Side-chain swaps in a minibinder against Shewanella HigA

The target was the killer suppression protein HigA from Shewanella.

Target sequence: MEISFSSKELRVICEQQCEADRQLGESVARVLRARLTDLFAVERYDDMPLGNVRIAFIDSEECITIDIKDGVVMCLISGHMNTPRTLAKTIDWAKVSRLKLVYIGTNL

Starting binder sequence: SIEEIRRQVRKTMKVVFALFRMKPALAEERDIELAKKLEKEFEGNKDNEEALRQILKDFRELLEKLTEVKWEALSKSQ

Computed backbone of the complex, before any changes:
């Protein structure tokens, strides 16, 4: 899948080992990098092999939530300009191929 | 649940082989041979829970090794 970032701060944590290790600790940051690598390799969110991947609602917004380690999670929303939707107006996640990372942390 | 273990093996195996296709220059021959051996063991042991748990563990260890190598490429491509 393709991954974008909602902020420069999130992009830096995901791209720079030193900054990820500083903010999350080496153990958590290593698992974050593994989750990102898995996301790049899969075609659909539900093909993820690890992380208890699930659809959740945060402030009435549908997101993909993925466990990292030690209570740390990552949350992603649709990265599409025009997000695929079902007849019920929910996101058709089976047709989503682009995600945007919006949160890394423990506050869920 | 043996079906959950089978599902986890299939998901992990799918990602391992996808990484070999995406970055063939990063895939060592011994890692490719190990993945093929584990795939063959999976096909022959679908009803053996203890074998499936070991196969899953071995695939996850291989995936962990591959994600270390992939991380450098990921951090430079974004």
């Amino acid at each position: 899948m393709e991954i974008s970032f909602s902020s420069k701060e999130l992009r830096v944590i995901c791209e720079q080992q030193c900054e990820a290790d500083r903010q999350l600790g080496e153990s958590v940051a290593r698992v974050l990098r593994a989750r990102l690598t898995d996301l790049f390799a899969v075609e659909r969110y539900d093909d993820m092999p690890l992380g208890n991947v699930r659809i959740a609602f945060i402030d009435s917004e549908e997101c993909i939530t993925i466990d990292i380690k030690d209570g740390v999670v990552m949350c992603l929303i649709s990265g599409h300009m025009n997000t695929p939707r079902t007849l019920a107006k929910t996101i058709d996640w089976a047709k989503v191929s682009r995600l945007k990372l919006v949160y890394i942390g423990t506050n869920l | 649940s043996i079906e959950e273990i089978r599902r986890q093996v299939r998901k992990t195996m799918k990602v391992v082989f996808a990484l070999f296709r995406m970055k063939p220059a990063l895939a060592e021959e011994r890692d490719i041979e190990l993945a093929k051996k584990l795939e063959k063991e999976f096909e022959g042991n679908k009803d053996n829970e203890e074998a499936l748990r070991q196969i899953l563990k071995d695939f996850r260890e291989l995936l962990e090794k591959l994600t270390e190598v992939k991380w450098e490429a990921l951090s430079k491509s974004q």

All structures and effects on binding came from computational prediction, not from measurement.

The first mutant changed Lys14 to Arg in the binder's first helix, where the lysine formed a salt bridge with target Asp47. The prediction was no gain and no loss, so the parent sequence stayed. Arginine only grazed Asp47, and contacts gained and lost elsewhere may have balanced out.

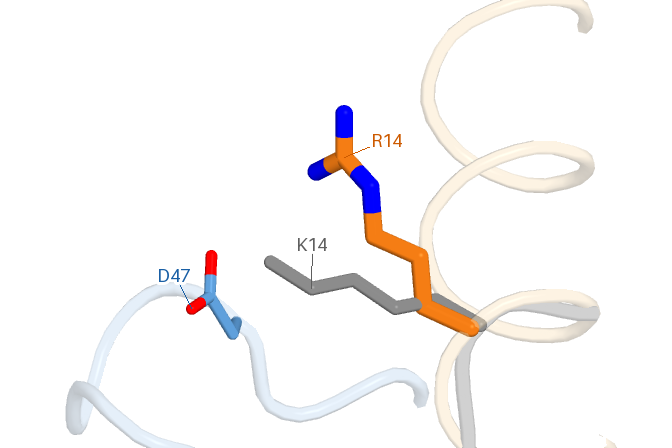
Lys14 to Arg beside target Asp47, with the old side chain gray, the new one orange and target residues blue. In every panel, a dashed line is a polar contact in that particular model; the discussion ignores those that don't recur across predictions.

Leu63 to Ile and Leu74 to Arg were paired in the third helix. Leu63 had brushed target Asp38 and Pro49, and Leu74 had rested on target Phe40. Predicted binding was impaired, and both swaps were discarded. The mutant could not be placed reliably on the target, leaving no contacts to explain the loss.

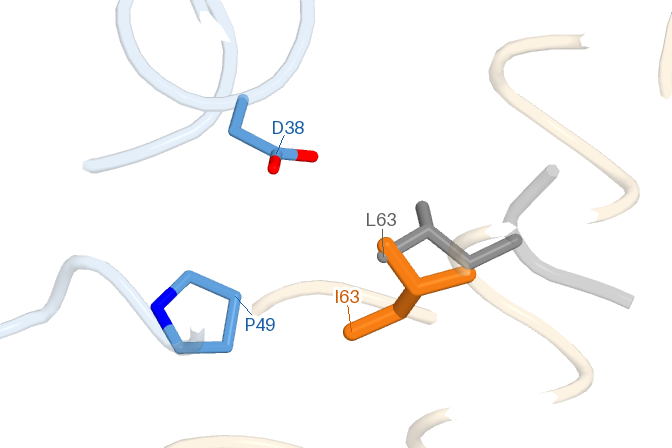
Leu63 to Ile, with target Asp38 and Pro49.

Leu74 to Ala, made alone, shortened the side chain lying against target Phe40. This mutant was predicted to bind better and became the parent sequence. Alanine made no steady contact, but binder Trp71 gained hydrogen bonds to target Thr37 and the Arg33 backbone, and packing against Glu15. Removing bulk may have let the helix settle more favorably.

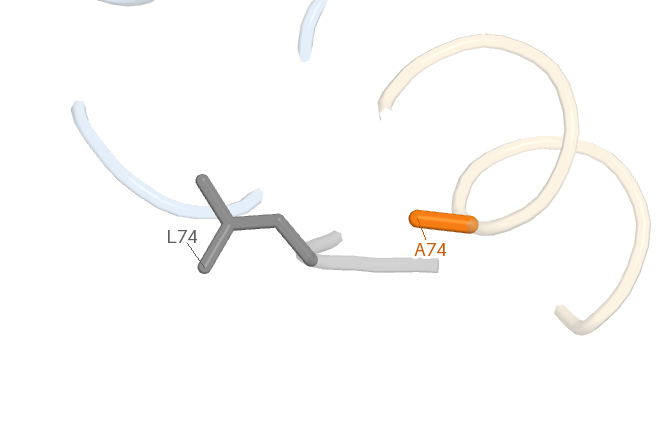
Leu74 to Ala, with the old binder overlaid on the new pose and no target residue near enough to draw.

Glu3 to Pro altered a first-helix residue with no steady contact, while Ser75 to Leu altered a third-helix residue that skimmed target Gln17. The computed verdict was an impaired binder, and the parent sequence stood. Leu75 only grazed target Cys14, and binder Trp71 lost its recently gained contacts. Either helix distortion by proline or the bulk of leucine could have contributed.

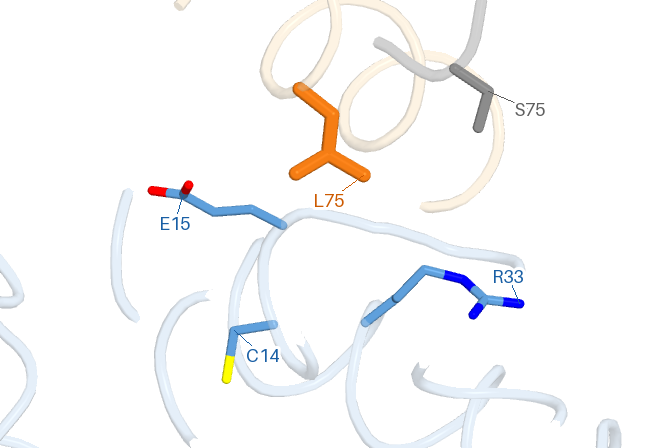
Ser75 to Leu near target Cys14, Glu15 and Arg33, with the old binder overlaid on the new pose.

Ala18 to Ser, in the first helix, accompanied Leu63 to Tyr. Ala18 had packed against target Ala41, and Leu63 had lightly touched target Asp38. The mutant was expected to bind worse and was dropped. Ser18 hydrogen-bonded to the Ala41 backbone and Tyr63 to Asp38, but the binder shifted and its Leu19 left target Thr37 and Ala41. The new bonds apparently did not repay the lost packing.

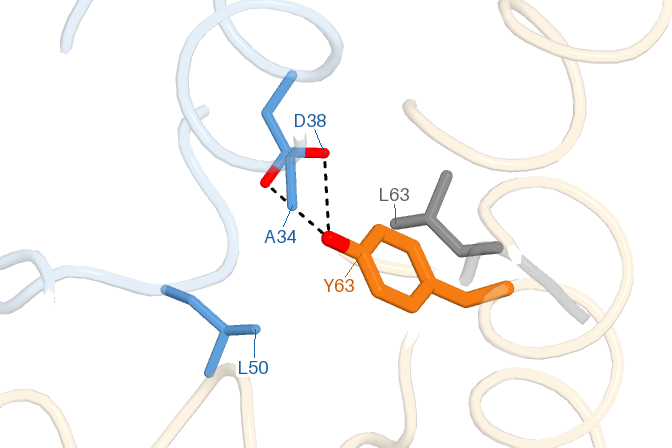
Leu63 to Tyr, with target Ala34, Asp38 and Leu50.

Leu63 to Ile was next combined with Glu64 to Met. The leucine lay at the edge of target Asp38, and the glutamate had no steady partner. Predicted binding was severely impaired, and neither swap was kept. As with the earlier Ile63 mutant, no dependable pose emerged, which cast suspicion on isoleucine without isolating it.

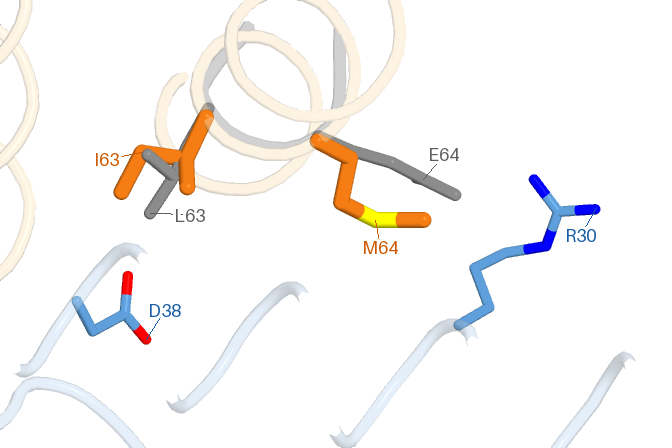
Leu63 to Ile and Glu64 to Met, overlaid on the parent's pose near target Arg30 and Asp38.

Met22 to Gln and Thr67 to His involved the first and third helices. Met22 had contacted target Phe40 and Ala41, and Thr67 target Ala34 and Thr37. The mutant was predicted to bind far better and became the parent sequence. Gln22 stayed against Ala41, while His67 kept the threonine's packing and added a hydrogen bond to target Asp38. Reaching that carboxylate plausibly helped, although the swaps were not separated.

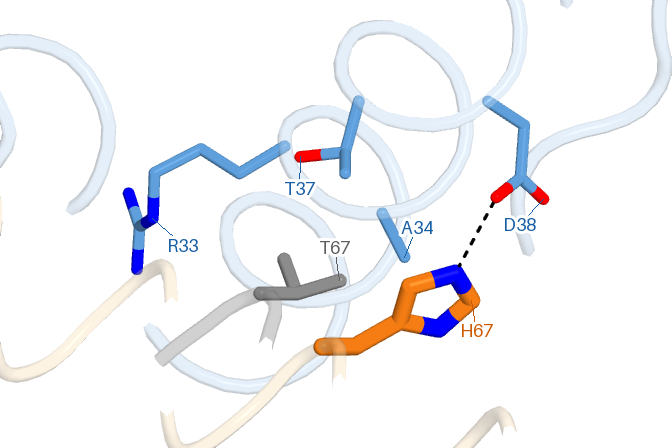
Thr67 to His, with target Arg33, Ala34, Thr37 and Asp38.

Lys11 to Tyr was paired with His67 to Asn. Lys11, in the first helix, had hydrogen-bonded to the backbone of target Asp46 and lain against Pro49, and His67 had engaged target Ala34, Thr37 and Asp38. The modelled verdict was a greatly impaired binder, which was rejected. No reliable pose was found, perhaps because two polar anchors changed at once.

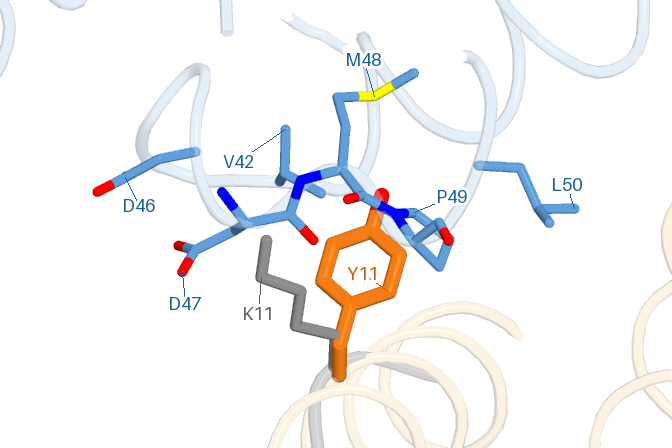
Lys11 to Tyr, overlaid on the parent's pose near target Asp46, Asp47, Met48 and Pro49.

Gln22 to Lys and His67 to Thr replaced the residues touching target Ala41 and the Ala34, Thr37 and Asp38 patch, respectively. This mutant was dropped, with far worse predicted binding. Lys22 hydrogen-bonded to the backbone of target Phe40 and Ala41, while Thr67 kept the packing but lost the Asp38 bond. This was consistent with that bond mattering, though lysine may have carried its own cost.

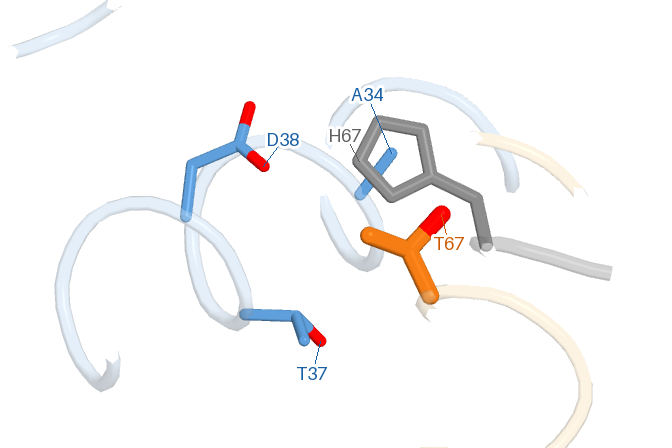
His67 to Thr, with target Ala34, Thr37 and Asp38.

Leu19 to Val came with Arg60 to Tyr. Leu19, in the first helix, had covered target Thr37 and Ala41, while Arg60, in the third, had grazed target Pro49 and Leu50. Computed binding was impaired, so the parent sequence remained. Tyr60 packed against Leu50, but Val19 scarcely reached its partners, suggesting that valine was too short.

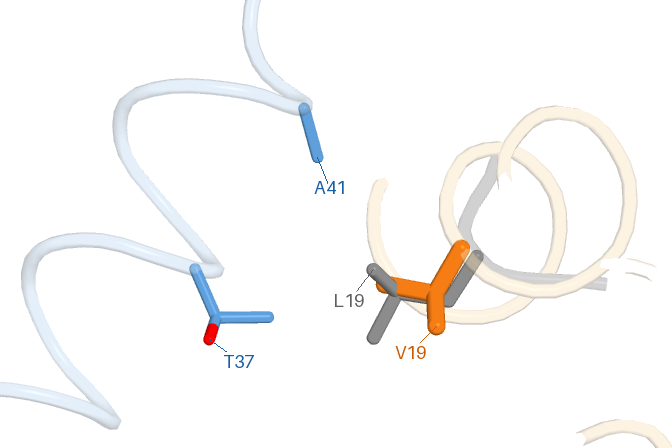
Leu19 to Val, with target Thr37 and Ala41.

Val16 to Ile changed a first-helix residue without steady contacts, and Trp71 to Phe changed a third-helix ring resting on target Arg33. Relative to the parent sequence, the mutant was expected to bind better, and it took over. Ile16 remained off the interface, whereas Phe71 contacted target Gln17, Arg30 and Arg33. The smaller ring may have fitted better among these long side chains.

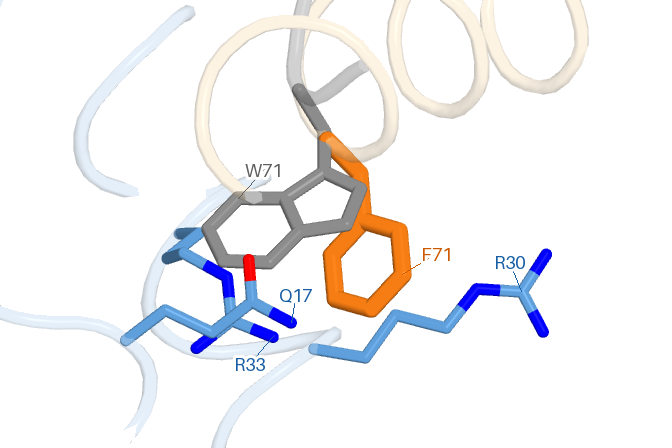
Trp71 to Phe, with target Gln17, Arg30 and Arg33.

Lys11 to Pro and Phe71 to Ile followed. The lysine had bonded to the target's Asp46 backbone and touched Asp47 and Pro49, and the ring had lain among target Gln17, Arg30 and Arg33. The predicted verdict was a much weaker binder, and it was set aside. Pro11 lost the hydrogen bond, and Ile71 retained only Arg30. Proline, which cannot donate such a bond, may also have disturbed the helix.

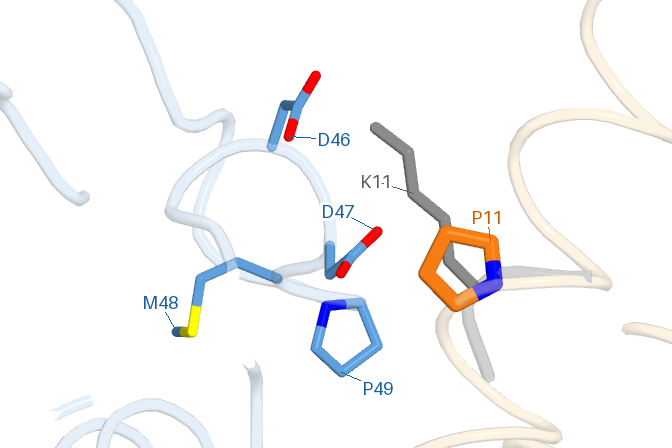
Lys11 to Pro, with target Asp46, Asp47, Met48 and Pro49.

Leu19 to Ile was combined with Leu63 to Val. Leu19 had packed against target Thr37 and Ala41, and Leu63 had skirted target Asp38, Pro49 and Leu50. The mutant was predicted to bind far worse and was dropped. It had no trustworthy pose. Both new side chains branch next to the backbone, which may have suited these helical sites less well than leucine.

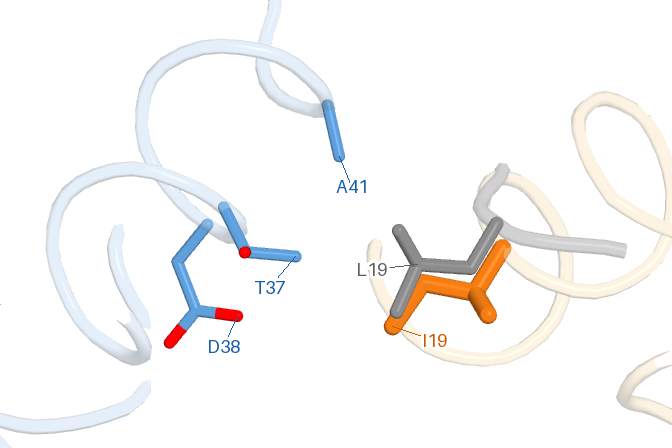
Leu19 to Ile, with target Thr37, Asp38 and Ala41.

Lys23 to His, in the loop after the first helix, was paired with Ser77 to Ala, near the end of the third. Neither old residue touched the target steadily. Predicted binding improved, and both swaps entered the parent sequence. The new residues also made no steady contact, although the backbone of binder Phe71 gained a hydrogen bond to target Gln17. Any benefit was presumably indirect.

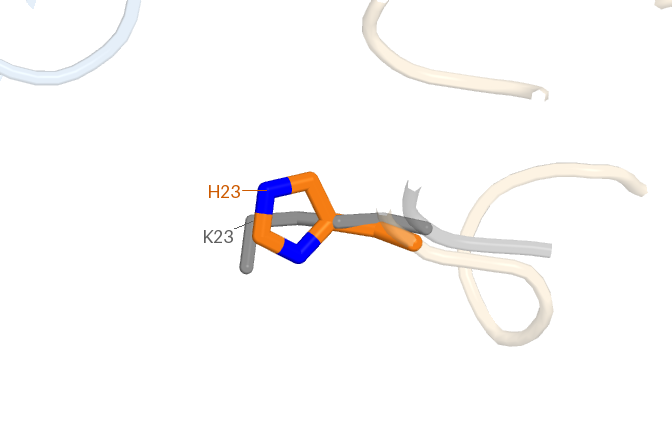
Lys23 to His, with no target residue near enough to draw.

Val15 to Arg replaced a first-helix residue lying on target Asp38 and Pro49. Alongside it, Phe71 to Gln removed the ring against target Arg30, Arg33 and Ala34. The mutant was expected to bind far worse than the parent sequence and was rejected. Arg15 formed a salt bridge with Asp38, and Gln71 hydrogen-bonded to Arg33 and the Arg30 backbone. However, binder Lys14, Leu19 and Gln22 all lost contacts, suggesting that the new polar pairings disrupted the existing fit.

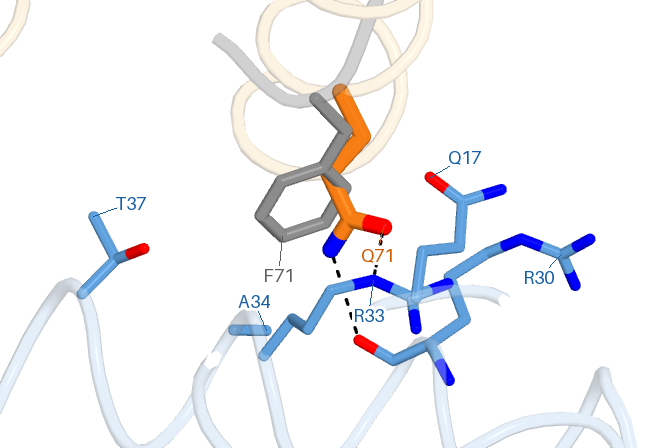
Phe71 to Gln, with target Gln17, Arg30, Arg33, Ala34 and Thr37.

Lys11 to Val and His67 to Tyr altered the residues bonded to the target's Asp46 backbone and to its Asp38, respectively. The computed verdict was a severely impaired binder, and neither swap was retained. Tyr67 still bonded to Asp38, but Val11 merely touched target Asp47, the binder shifted, and its Lys14 lost the salt bridge. A bond to Asp38 was evidently not sufficient.

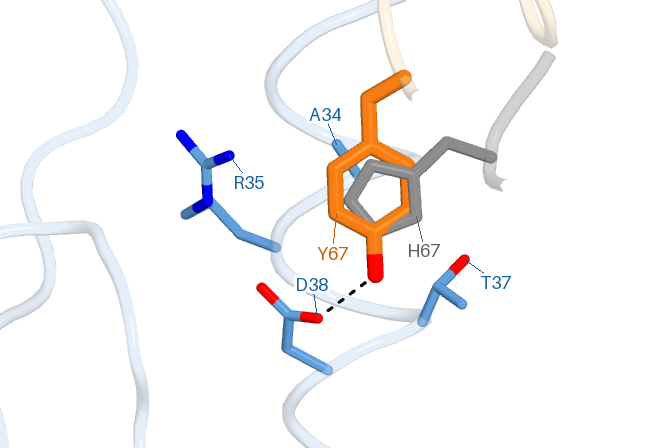
His67 to Tyr, with target Ala34, Arg35, Thr37 and Asp38.

Thr12 to Ala, in the first helix, accompanied Lys70 to Phe, in the third. Thr12 had brushed target Pro49, and Lys70 had leaned on target Thr37. This mutant was a keeper, predicted to bind better, and became the parent sequence. Both new residues made only faint contact. Binder Leu63, His67 and Phe71 gained packing on target Pro49, Asp38 and Leu36, respectively, so a small repositioning may have helped despite losses elsewhere.

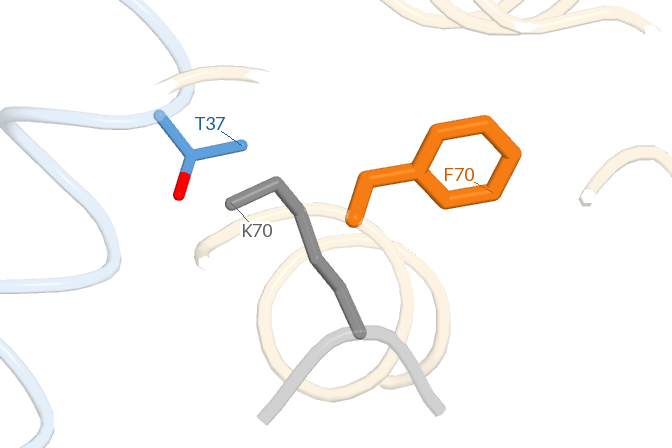
Lys70 to Phe, with target Thr37.

Phe71 to His was paired with Gln78 to Arg at the binder's C-terminus. Phe71 had packed against target Arg33 and Leu36, while Gln78 had touched target Phe40 and bonded to the Ile3 backbone. Modelled binding was impaired, and the parent sequence was kept. His71 hydrogen-bonded to target Thr37 but left Leu36. Arg78 lost the glutamine's contacts and approached target Arg11, probably incurring charge repulsion.

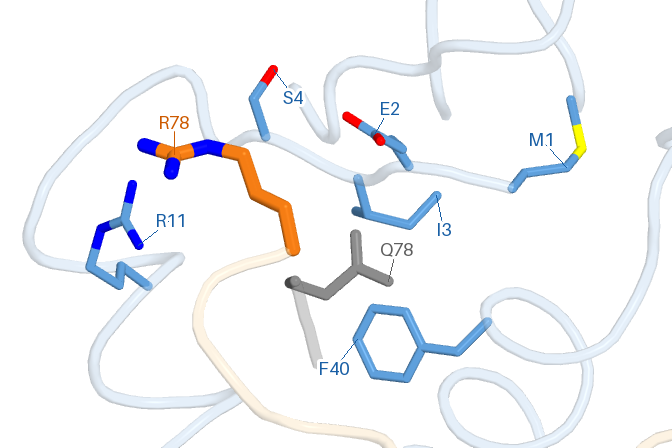
Gln78 to Arg, with target Met1, Glu2, Ile3, Ser4, Arg11 and Phe40.

The best design carried Thr12 to Ala, Val16 to Ile, Met22 to Gln, Lys23 to His, Thr67 to His, Lys70 to Phe, Trp71 to Phe, Leu74 to Ala and Ser77 to Ala. It was predicted to bind far better than the starting binder, with a confidently modelled interface.

Final binder sequence: SIEEIRRQVRKAMKVIFALFRQHPALAEERDIELAKKLEKEFEGNKDNEEALRQILKDFRELLEKLHEVFFEAASKAQ

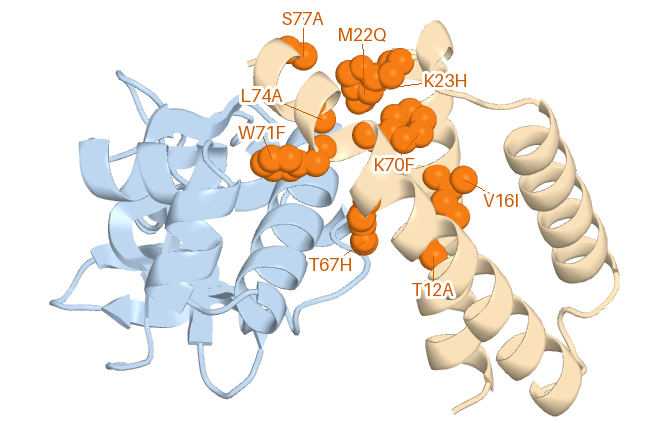
The final complex, with the target pale blue, the binder pale orange and side chains that differ from the start as orange spheres.

Overall, the predictions favored nonpolar packing supported by a few well-placed polar contacts, though most swaps were judged only in pairs. In the binder's first helix, Lys11 bonded to the target's Asp46 backbone, and Lys14, where arginine was tolerated, paired with Asp47. Val15 covered target Asp38 and Pro49, Leu19 covered Thr37 and Ala41, and Gln22 bonded to the Ala41 backbone.

In the third helix, the predictions favored leucine at 63 against target Pro49, histidine at 67 reaching Asp38, a nonpolar aromatic ring at 71 against Arg33 and Leu36, and a small residue at 74 beside Phe40. Binder Glu68 paired with target Arg30, while binder Ser75 and Gln78 lay against Phe40, the glutamine also bonding to the target's Ile3 backbone. The predictions disfavored replacing Lys11, proline in the first helix, valine or isoleucine at 19 or 63, positive charge near target Arg11, and new polar bonds gained at the expense of established packing.